# Mutating an Antibody Fv Against a Response Regulatory Domain

A methionine on one of the target's helices lay at the heart of this site, surrounded by side chains from the antibody's heavy chain. The target was a response regulatory domain-containing protein from Desulfovibrionaceae, and the binder was an antibody Fv. All structures and effects on binding described here were computational predictions, not measurements.

Target sequence: MDILIVTSRPEHWAPVLPVMEGRGASVRQAGSLEQGMELVRQQAPALAVLDLGLEPEELRKAVIDILMVNAMIHTAAVSPMTAAEFHDKMEGLGMLMSLPVDFSVQDVEKMMTALEGLAG

Starting Fv: VH: EVQLVQSGAEVKKPGESLKISCRGSGYKSTSYPIGWVRQMPGKGLEWMGIIAPVNSLTRYSPSFQGQVTISADKSINTAYLQWSSLKASDTAMYYCARIYRHFGSPNLVADYWGQGTLVTVSS VL: DIQMTQSPSSLSASVGDRVTITCRASQSIGNPLNWYQQKPGKTPKLLIYAASNLQSGVPSRFSGSGSGTDFTLTISSLQPEDFATYYCQQGLTPSNLSFGQGTKVEIK

The predicted pose of the binder on its target:
């Protein structure tokens, strides 16, 4: 399962990459939205995870950019918003979920389980 | 309440330009994609294209690529459909619609529609 | 491009009848398939999204089923207000969210 992580803080993802790969993920990384969009156009991932500290309006824009390429790409975001705030501000774009800024292995495992449920 | 309000009916001659509008209101976020749909007299619905007002990113149906211009002004949550030179065959009802995706779904759906703009092009 | 073909093009039915309309995609789309109702002189109205999900405010006599290429809209007991044209639409590709040609449901 091809997963793209778009992050300005790759060191925060390093501990969870083996967990994702152990569950069958093939992980690509991008350091910026521009680089991430290039990788999306080259090969559509099953999931794009956005970890760029974007404000809600900017996050909506990034998700829209991805869906305009291929609506089959699922999206998730690292966000400081509460679950209620995230649902209010990010509705209508088909996002899978948010992850907390200080996401744990357990948070990433929940994301992988949710994604696996959509593939079936 | 979610509303899409379109500009009024137009009567034009071949060769004239035209720009019609679709203004959205009543939803918490202003950055939903807007689609345009043509319905020729007595015919079915035809997808024309989609725009995201937040960034003006636009995708056209192959049949409409190069035939119309879709644009937006995000500051007033408005999408536009524009012809540089109208033809009699452009006579139709034109609808705009808000494009929505439910959480966890790849499905794009037109959940709210404008009232339509009738464009009549005759000499 | 994905073409959507509806069957039948029109049908006549009586109040209380069970009505079935089919829609076929030219290639597999999964479940991104929407159904709309359009009454004469009116704007289209969303009935069903993603093959089987009933839109809020739509009567429960409407249902949708199918996945892949073959989809069905069913009206379990036709009411006078249901005489309209029905359209399917594939919900997958933003550049071409194409519609079926429509099915007109008329009073018998």
């Amino acid at each position: 399962m091809d997963i793209l992580i778009v992050t300005s803080r790759p060191e925060h993802w390093a501990p969870v990459l083996p967990v994702m790969e152990g569950r069958g993920a093939s992980v690509r990384q991008a350091g910026s939205l521009e680089q991430g969009m290039e990788l999306v156009r080259q090969q559509a991932p099953a999931l794009a995870v956005l970890d760029l500290g974007l404000e809600p309006e900017e996050l909506r824009k990034a998700v829209i950019d991805i869906l305009m390429v291929n609506a089959m790409i699922h999206t998730a975001a690292v966000s400081p918003m509460t679950a209620a705030e995230f649902h209010d501000k990010m509705e209508g774009l088909g996002m899978l979920m948010s992850l907390p800024v200080d996401f744990s292995v357990q948070d990433v495992e929940k994301m992988m389980t949710a994604l696996e449920g959509l593939a079936g | 309440e979610v509303q899409l309000v379109q500009s009024g009916a137009e009567v034009k001659k071949p060769g004239e330009s035209l720009k019609i509008s679709c203004r959205g209101s009543g939803y918490k976020s202003t950055s939903y994609p807007i689609g345009w749909v043509r319905q020729m007299p007595g015919k079915g619905l035809e997808w024309m294209g989609i725009i995201a007002p937040v960034n003006s990113l636009t995708r056209y149906s192959p049949s409409f690529q190069g035939q119309v211009t879709i644009s937006a002004d995000k500051s007033i949550n408005t999408a536009y459909l524009q012809w540089s030179s109208l033809k009699a065959s452009d006579t139709a009802m034109y609808y705009c619609a808000r494009i929505y995706r439910h959480f966890g779904s790849p499905n794009l759906v037109a959940d709210y529609w404008g009232q339509g703009t009738l464009v009549t092009v005759s000499s | 491009d994905i073409q959507m073909t509806q069957s039948p093009s029109s049908l006549s039915a009586s109040v209380g009848d069970r009505v079935t309309i089919t829609c076929r995609a030219s290639q597999s789309i999964g479940n991104p398939l929407n159904w709309y109702q359009q009454k004469p002189g009116k704007t289209p109205k969303l009935l069903i999204y993603a093959a089987s999900n009933l839109q809020s405010g739509v009567p429960s006599r409407f249902s949708g089923s199918g996945s892949g290429t073959d989809f069905t809209l069913t009206i379990s007991s036709l009411q006078p207000e249901d005489f309209a044209t029905y359209y399917c639409q594939q919900g997958l590709t933003p550049s071409n969210l194409s519609f079926g040609q429509g099915t007109k449901v008329e009073i018998k």

The prefixes H: and L: mark the binder's heavy and light chains, each numbered sequentially, and unprefixed residues belong to the target. At the start, CDR-H2 covered that methionine, Met68, and reached Lys61 and Asp65. CDR-H1 met Arg60, while CDR-H3 followed the loop from Glu91 to Met95. Each round mutated the current lead, the best design up to that point.

## Round 1: H:Ser31 and H:Gly104

Mutating H:Ser31 to Gly in CDR-H1 and H:Gly104 to Tyr in CDR-H3 was predicted to be severely detrimental to binding. H:Gly31 still hydrogen-bonded to Arg60, through its backbone. H:Gly104 had formed backbone hydrogen bonds with Gly94 and Met95, whereas the tyrosine lost them and rested against Leu96 and Leu118. A salt bridge from H:Lys28 to Asp88 also disappeared.

Glycine lets backbones approach closely, so the bulky ring probably disturbed the pairing, although neither mutation was tested alone. The starting design remained the lead.

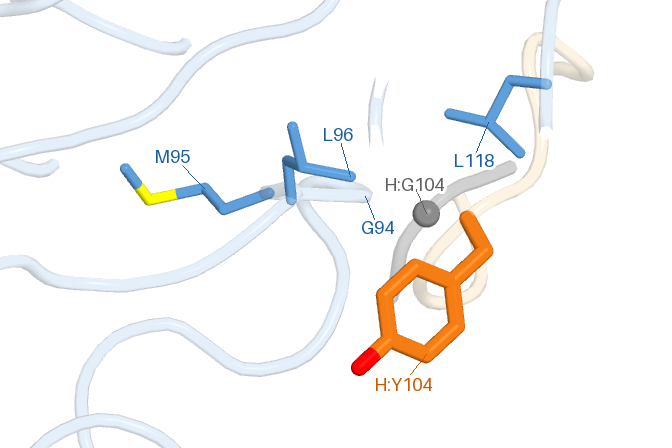
H:Gly104 to Tyr beside Gly94, Met95, Leu96 and Leu118, with the old side chain in gray, the new one in orange and target residues in blue. Here and below, any dashes link polar atoms that lie close in one sampled model; the text follows the consensus of the predictions, so the two can differ.

## Round 2: H:Asn55

According to the prediction, the H:Asn55 to Asp variant bound better than the current lead. This CDR-H2 asparagine had touched Lys61 and hydrogen-bonded to Asp65. Aspartate, nearly identical in shape but negatively charged, kept the Lys61 contact and added a salt bridge to it. That attraction apparently outweighed both the lost hydrogen bond and the nearby like charge of Asp65. The variant became the lead.

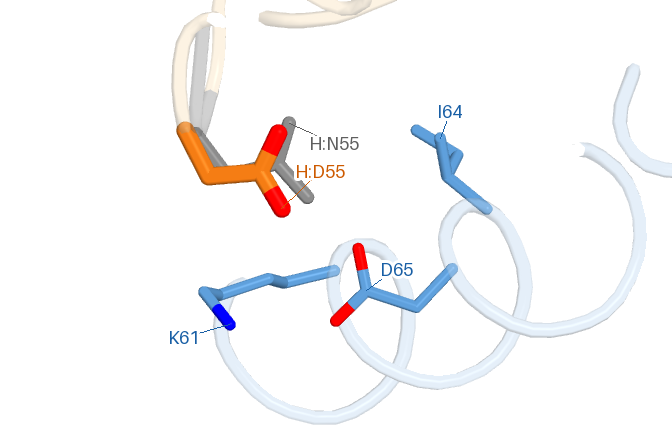
H:Asn55 to Asp with Lys61, Ile64 and Asp65.

## Round 3: H:Asp55 and H:Tyr100

Applied together, H:Asp55 to Gly and H:Tyr100 to Phe yielded a looser predicted binder. Glycine gave up the salt bridge and scarcely reached Lys61. In CDR-H3, phenylalanine still lay against Glu91 and Gly92, but lacked the hydroxyl needed for the tyrosine's hydrogen bond to Glu91. Either polar loss could have contributed, and both mutations were discarded.

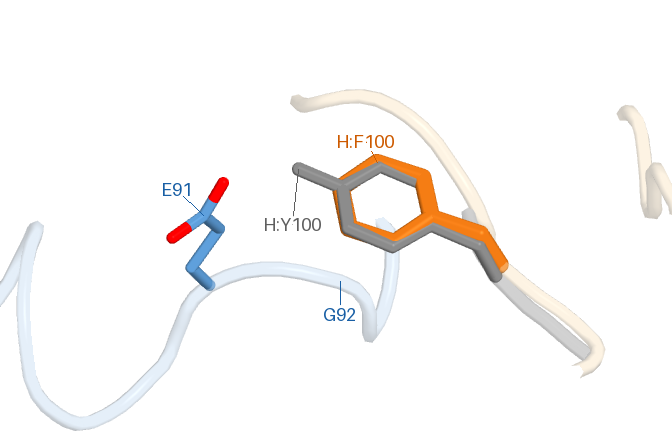
H:Tyr100 to Phe with Glu91 and Gly92.

## Round 4: H:Val54 and H:Ile99

Under H:Val54 to Tyr in CDR-H2 and H:Ile99 to His in CDR-H3, the computed affinity moved downward. The tyrosine preserved the valine's contact with Lys61 and added a hydrogen bond to Glu57, while residue 99 only grazed Gly92 in either form. Elsewhere, H:Pro33 gained contact with Ile64, but H:Arg101 stopped packing against Gly94 and L:Pro94 left Met68. The larger or more polar side chains may have shifted the neighboring loops. The lead was unchanged.

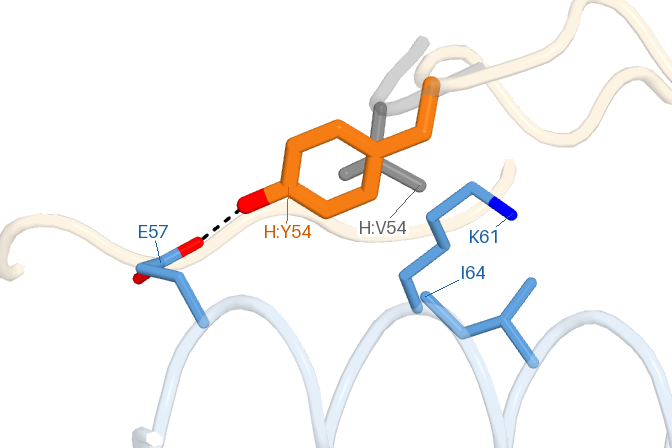
H:Val54 to Tyr with Glu57, Lys61 and Ile64.

## Round 5: H:Ser29 and H:Ser105

With H:Ser29 to Arg in CDR-H1 and H:Ser105 to Thr in CDR-H3, predicted binding fell. H:Ser29 had only brushed Glu57. The arginine reached a salt bridge with Glu91 and a hydrogen bond with the Asp88 backbone, but it also pressed against the similarly charged Arg60.

Residue 105 remained marginal to Gly94, yet its neighbor H:Gly104 lost its backbone hydrogen bond to that residue. Charge repulsion or the disturbed pairing could have explained the decline, and neither mutation was kept.

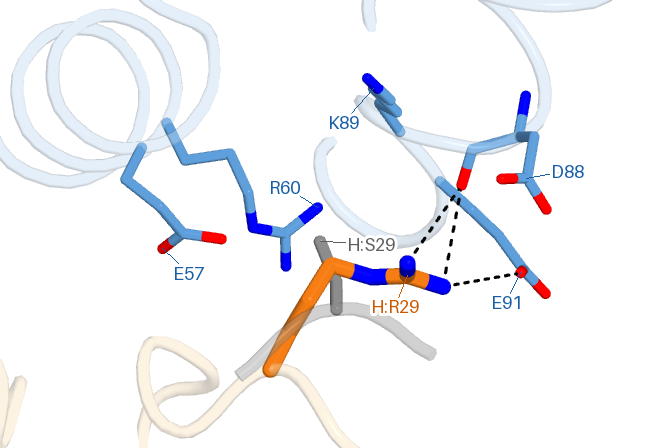
H:Ser29 to Arg with Glu57, Arg60, Asp88, Lys89 and Glu91.

## Round 6: H:Ser31 and H:Arg101

Under H:Ser31 to Asp and H:Arg101 to Lys, modelled affinity held roughly steady. H:Asp31 retained the backbone hydrogen bond to Arg60 and added packing and a salt bridge there. In CDR-H3, lysine closely imitated arginine, being similarly long and positive. It lay along Leu67, Leu93 and Gly94, hydrogen-bonded to the Ala71 backbone, and maintained the backbone pairing with Gly92, Leu93 and Gly94. With no clear gain, the lead stood.

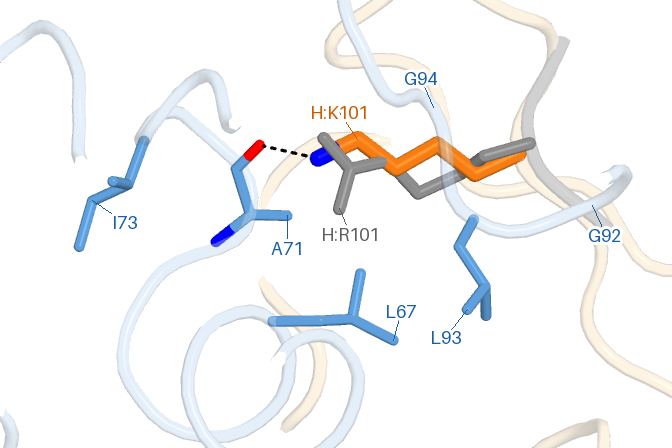
H:Arg101 to Lys with Leu67, Ala71, Ile73 and Gly92 through Gly94.

## Round 7: H:Ser31 and H:Pro53

Combining H:Ser31 to Asp with H:Pro53 to Leu was predicted to be detrimental. The aspartate again formed its salt bridge with Arg60. Residue 53 in CDR-H2 made no consistent target contact as either proline or leucine, but nearby H:Arg59 stopped packing against Met68. Proline restricts the backbone, so its removal may have changed how the loop sat over the helix. The pair was not retained.

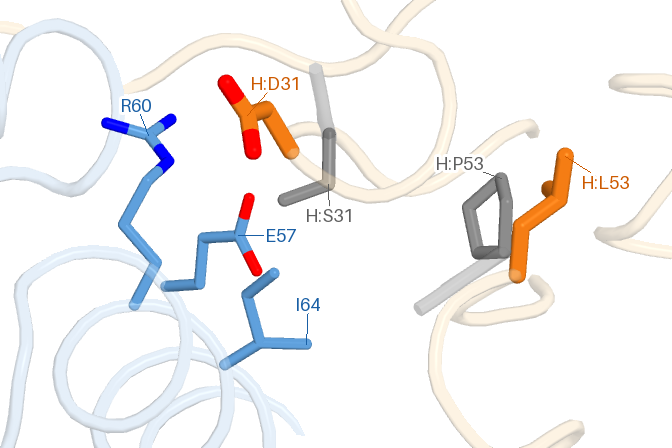
H:Ser31 to Asp and H:Pro53 to Leu with Glu57, Arg60 and Ile64.

## Round 8: H:Leu57 and H:Arg101

According to the prediction, the variant carrying H:Leu57 to Tyr and H:Arg101 to Asp bound worse than the current lead. In CDR-H2, tyrosine took over the leucine's contact with Met68, while H:Arg59 lost its packing there. H:Asp101 kept the backbone pairing with Gly92 through Gly94 but no longer reached Leu67 or Ala71. A short carboxylate may have been poorly suited to these nonpolar surroundings, or the ring may have crowded Met68. Both mutations were dropped.

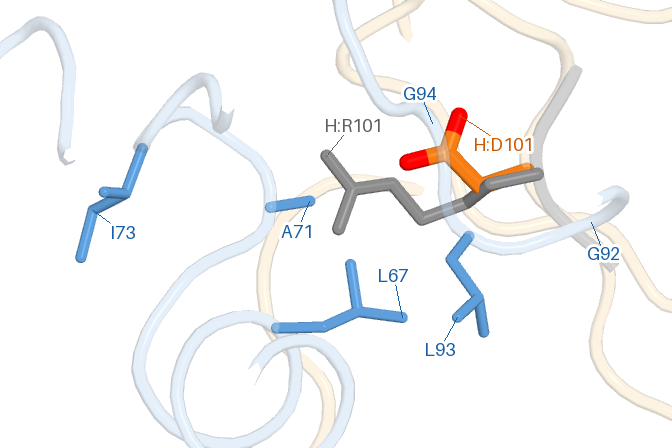
H:Arg101 to Asp with Leu67, Ala71, Ile73 and Gly92 through Gly94.

## Round 9: H:Ser31

Applied alone, H:Ser31 to Asp yielded a predicted binder about equivalent to the current lead. The salt bridge and packing with Arg60 reappeared, and H:Lys28 gained a salt bridge to Glu57. Such ion pairs may only repay the cost of stripping water from their charges. Serine was retained, and the neutral result pointed to H:Pro53 to Leu as the likelier liability in Round 7.

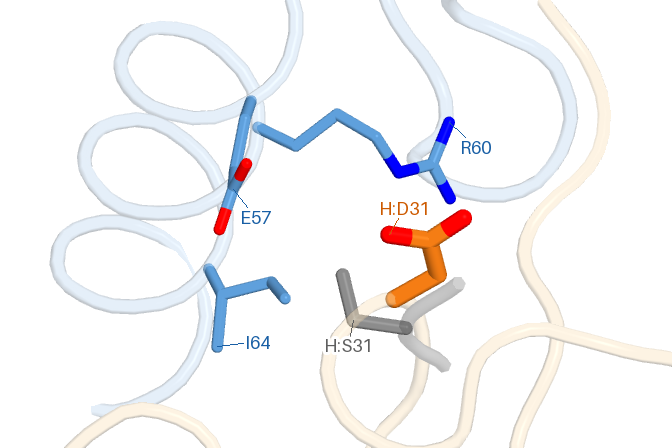
H:Ser31 to Asp with Glu57, Arg60 and Ile64.

## Round 10: H:Tyr100

Under H:Tyr100 to Trp, the computed affinity moved downward. Tryptophan still covered Glu91 and Gly92 but, like phenylalanine in Round 3, lost the hydrogen bond to Glu91. Aromatic surface alone seemed insufficient here, and tyrosine stayed.

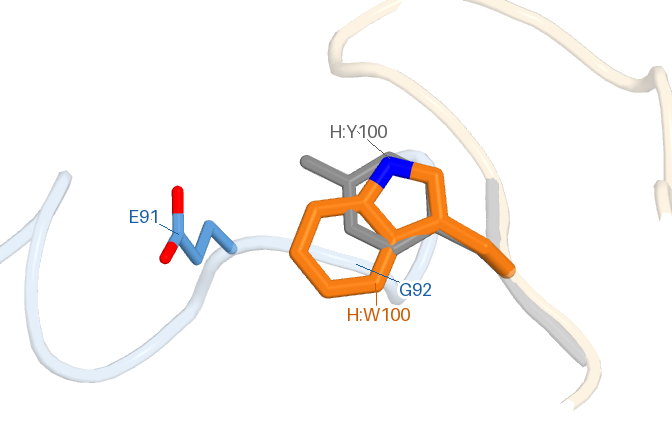
H:Tyr100 to Trp with Glu91 and Gly92.

## Round 11: H:Ile50 and H:Arg101

With H:Ile50 to Thr in CDR-H2 and H:Arg101 to Leu in place, predicted binding rose. Threonine maintained the contact with Met68. Leucine kept the backbone pairing and the packing against Leu93, while giving up side-chain contacts with Leu67, Ala71 and Gly94. Elsewhere, H:Ala52 met Met68, H:Val54 reached Ile64, and H:Phe103 extended to Phe86.

The smaller side chains may have let the loops settle more closely, with leucine sparing the cost of burying a charge. The credit could not be divided between the mutations, and both entered the new lead.

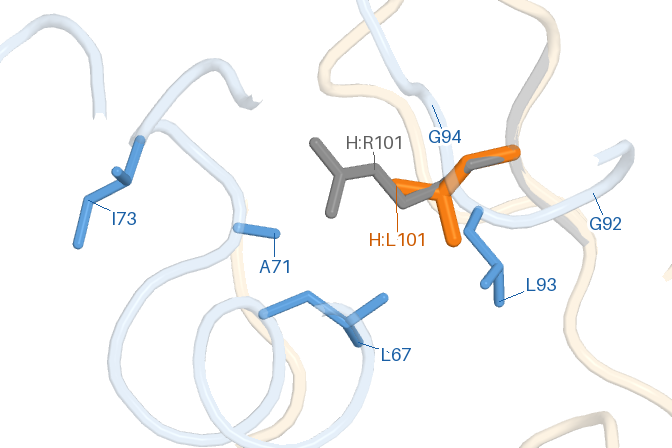
H:Arg101 to Leu with Leu67, Ala71, Ile73 and Gly92 through Gly94.

## Round 12: H:Ala110 and L:Gly30

Under H:Ala110 to Leu in CDR-H3 and L:Gly30 to Arg in CDR-L1, modelled affinity held about steady. Neither original residue had lasting contact with the target, and H:Leu110 made none either. L:Arg30 reached the Leu118 backbone with a hydrogen bond, and L:Thr93 and L:Pro94 gained contacts with Asn70 and Leu67, respectively. These additions, mostly at the rim, apparently contributed little, so the lead stood.

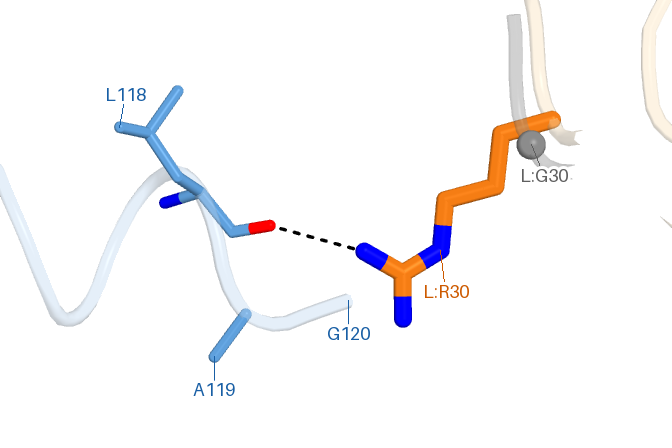
L:Gly30 to Arg with Leu118, Ala119 and Gly120.

## Round 13: H:Ser31 and H:Pro106

Pairing H:Ser31 to Asp with H:Pro106 to Leu was predicted to be severely detrimental. In the lead, H:Ser31 engaged Arg60, and H:Pro106 in CDR-H3 rested against Met72 and His74. The variant could not be placed reliably on the target, leaving its contacts unknown. Because H:Ser31 to Asp had been neutral in an earlier lead, suspicion fell on the loss of proline, whose ring probably both fitted the surface and braced the loop. The variant was discarded.

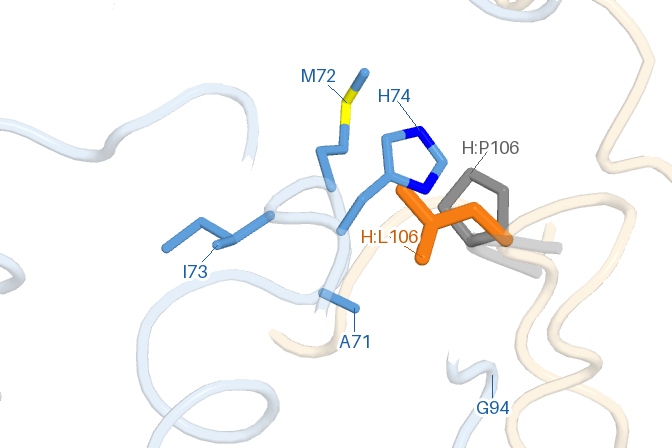
H:Pro106 to Leu, with the variant superimposed on the earlier design's pose, beside Ala71 through His74 and Gly94.

## Round 14: H:Ser105

According to the prediction, the H:Ser105 to Asn variant bound much like the current lead. Both small polar residues merely skimmed Gly94, which probably explained the tolerance. H:Leu57 lost contact with Asp65 at no evident cost. Serine was kept.

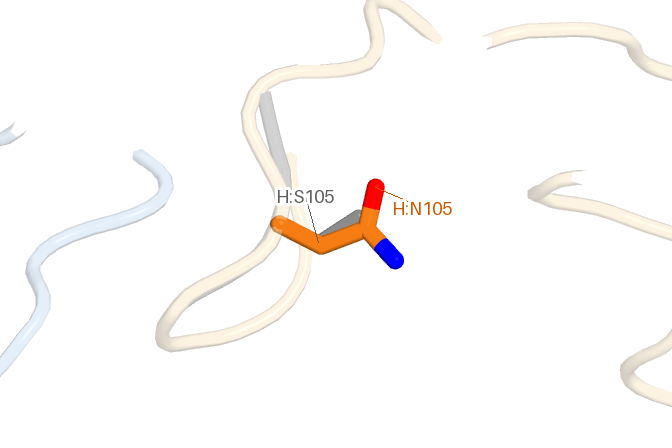
H:Ser105 to Asn, with no target residue close enough to be drawn.

## Round 15: H:Leu101 and H:Phe103

Applied together in CDR-H3, H:Leu101 to Asp and H:Phe103 to Arg yielded a looser predicted binder. H:Asp101 preserved the backbone pairing and touched Leu67, Leu93 and Gly94. H:Phe103 had nestled among Phe86, His87, Met90, Glu91 and Met95, but arginine retained only His87, to which it hydrogen-bonded. H:Gly104 also lost its backbone bonds to Gly94 and Met95.

Removing the ring from a largely nonpolar pocket was a plausible cause, although aspartate at 101 had also accompanied the decline in Round 8. Neither mutation was adopted.

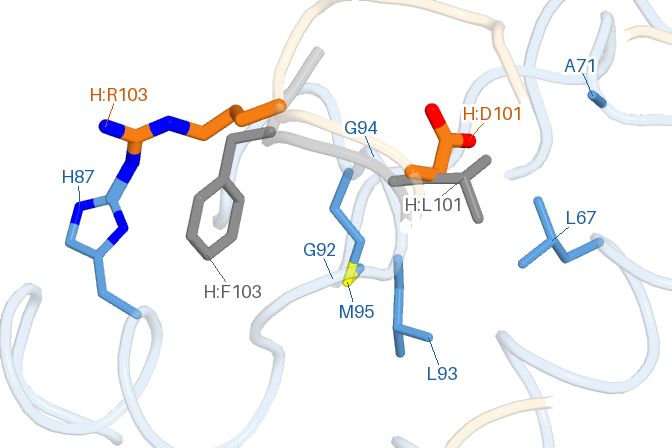
H:Leu101 to Asp and H:Phe103 to Arg with Leu67, Ala71, His87 and Gly92 through Met95.

## The final design

The best design was the Round 11 lead, which carried H:Ile50 to Thr, H:Asn55 to Asp and H:Arg101 to Leu. It was predicted to bind better than the starting Fv, with a confidently modelled interface.

Final Fv: VH: EVQLVQSGAEVKKPGESLKISCRGSGYKSTSYPIGWVRQMPGKGLEWMGTIAPVDSLTRYSPSFQGQVTISADKSINTAYLQWSSLKASDTAMYYCARIYLHFGSPNLVADYWGQGTLVTVSS VL: DIQMTQSPSSLSASVGDRVTITCRASQSIGNPLNWYQQKPGKTPKLLIYAASNLQSGVPSRFSGSGSGTDFTLTISSLQPEDFATYYCQQGLTPSNLSFGQGTKVEIK

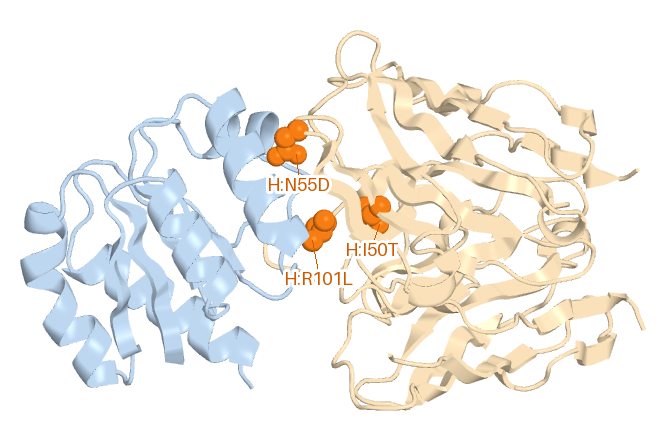
The final complex, with the target in pale blue, the binder in pale orange and side chains that differ from the start as orange spheres.

## What the target wanted from a binder

The predictions favored a CDR-H3 that paired its backbone with Gly92 through Met95, using H:Leu101 and the compact H:Gly104. Position 101 accepted arginine, lysine or leucine, but both variants with aspartate fared worse. Around this pairing, the preferred residues were H:Phe103 in the pocket by Phe86 and Met90, and H:Pro106 against Met72 and His74. Tyrosine was preferred at H:100, although its hydrogen bond to Glu91 was absent from the final model.

Along the helix, the predictions favored an acidic H:Asp55 opposite Lys61, the modest H:Val54 beside Lys61 and Ile64, and a collar of H:Thr50, H:Ala52, H:Leu57 and H:Arg59 around Met68.

The changes to avoid, inferred mostly from paired mutations, were bulk at H:104, aromatic rings at H:54 or H:57, positive charge beside Arg60 or in place of H:Phe103, and loss of H:Pro53 or H:Pro106. Extra polar contacts at the rim brought no predicted gain, so the better course appeared to be preserving backbone pairing and close nonpolar fit.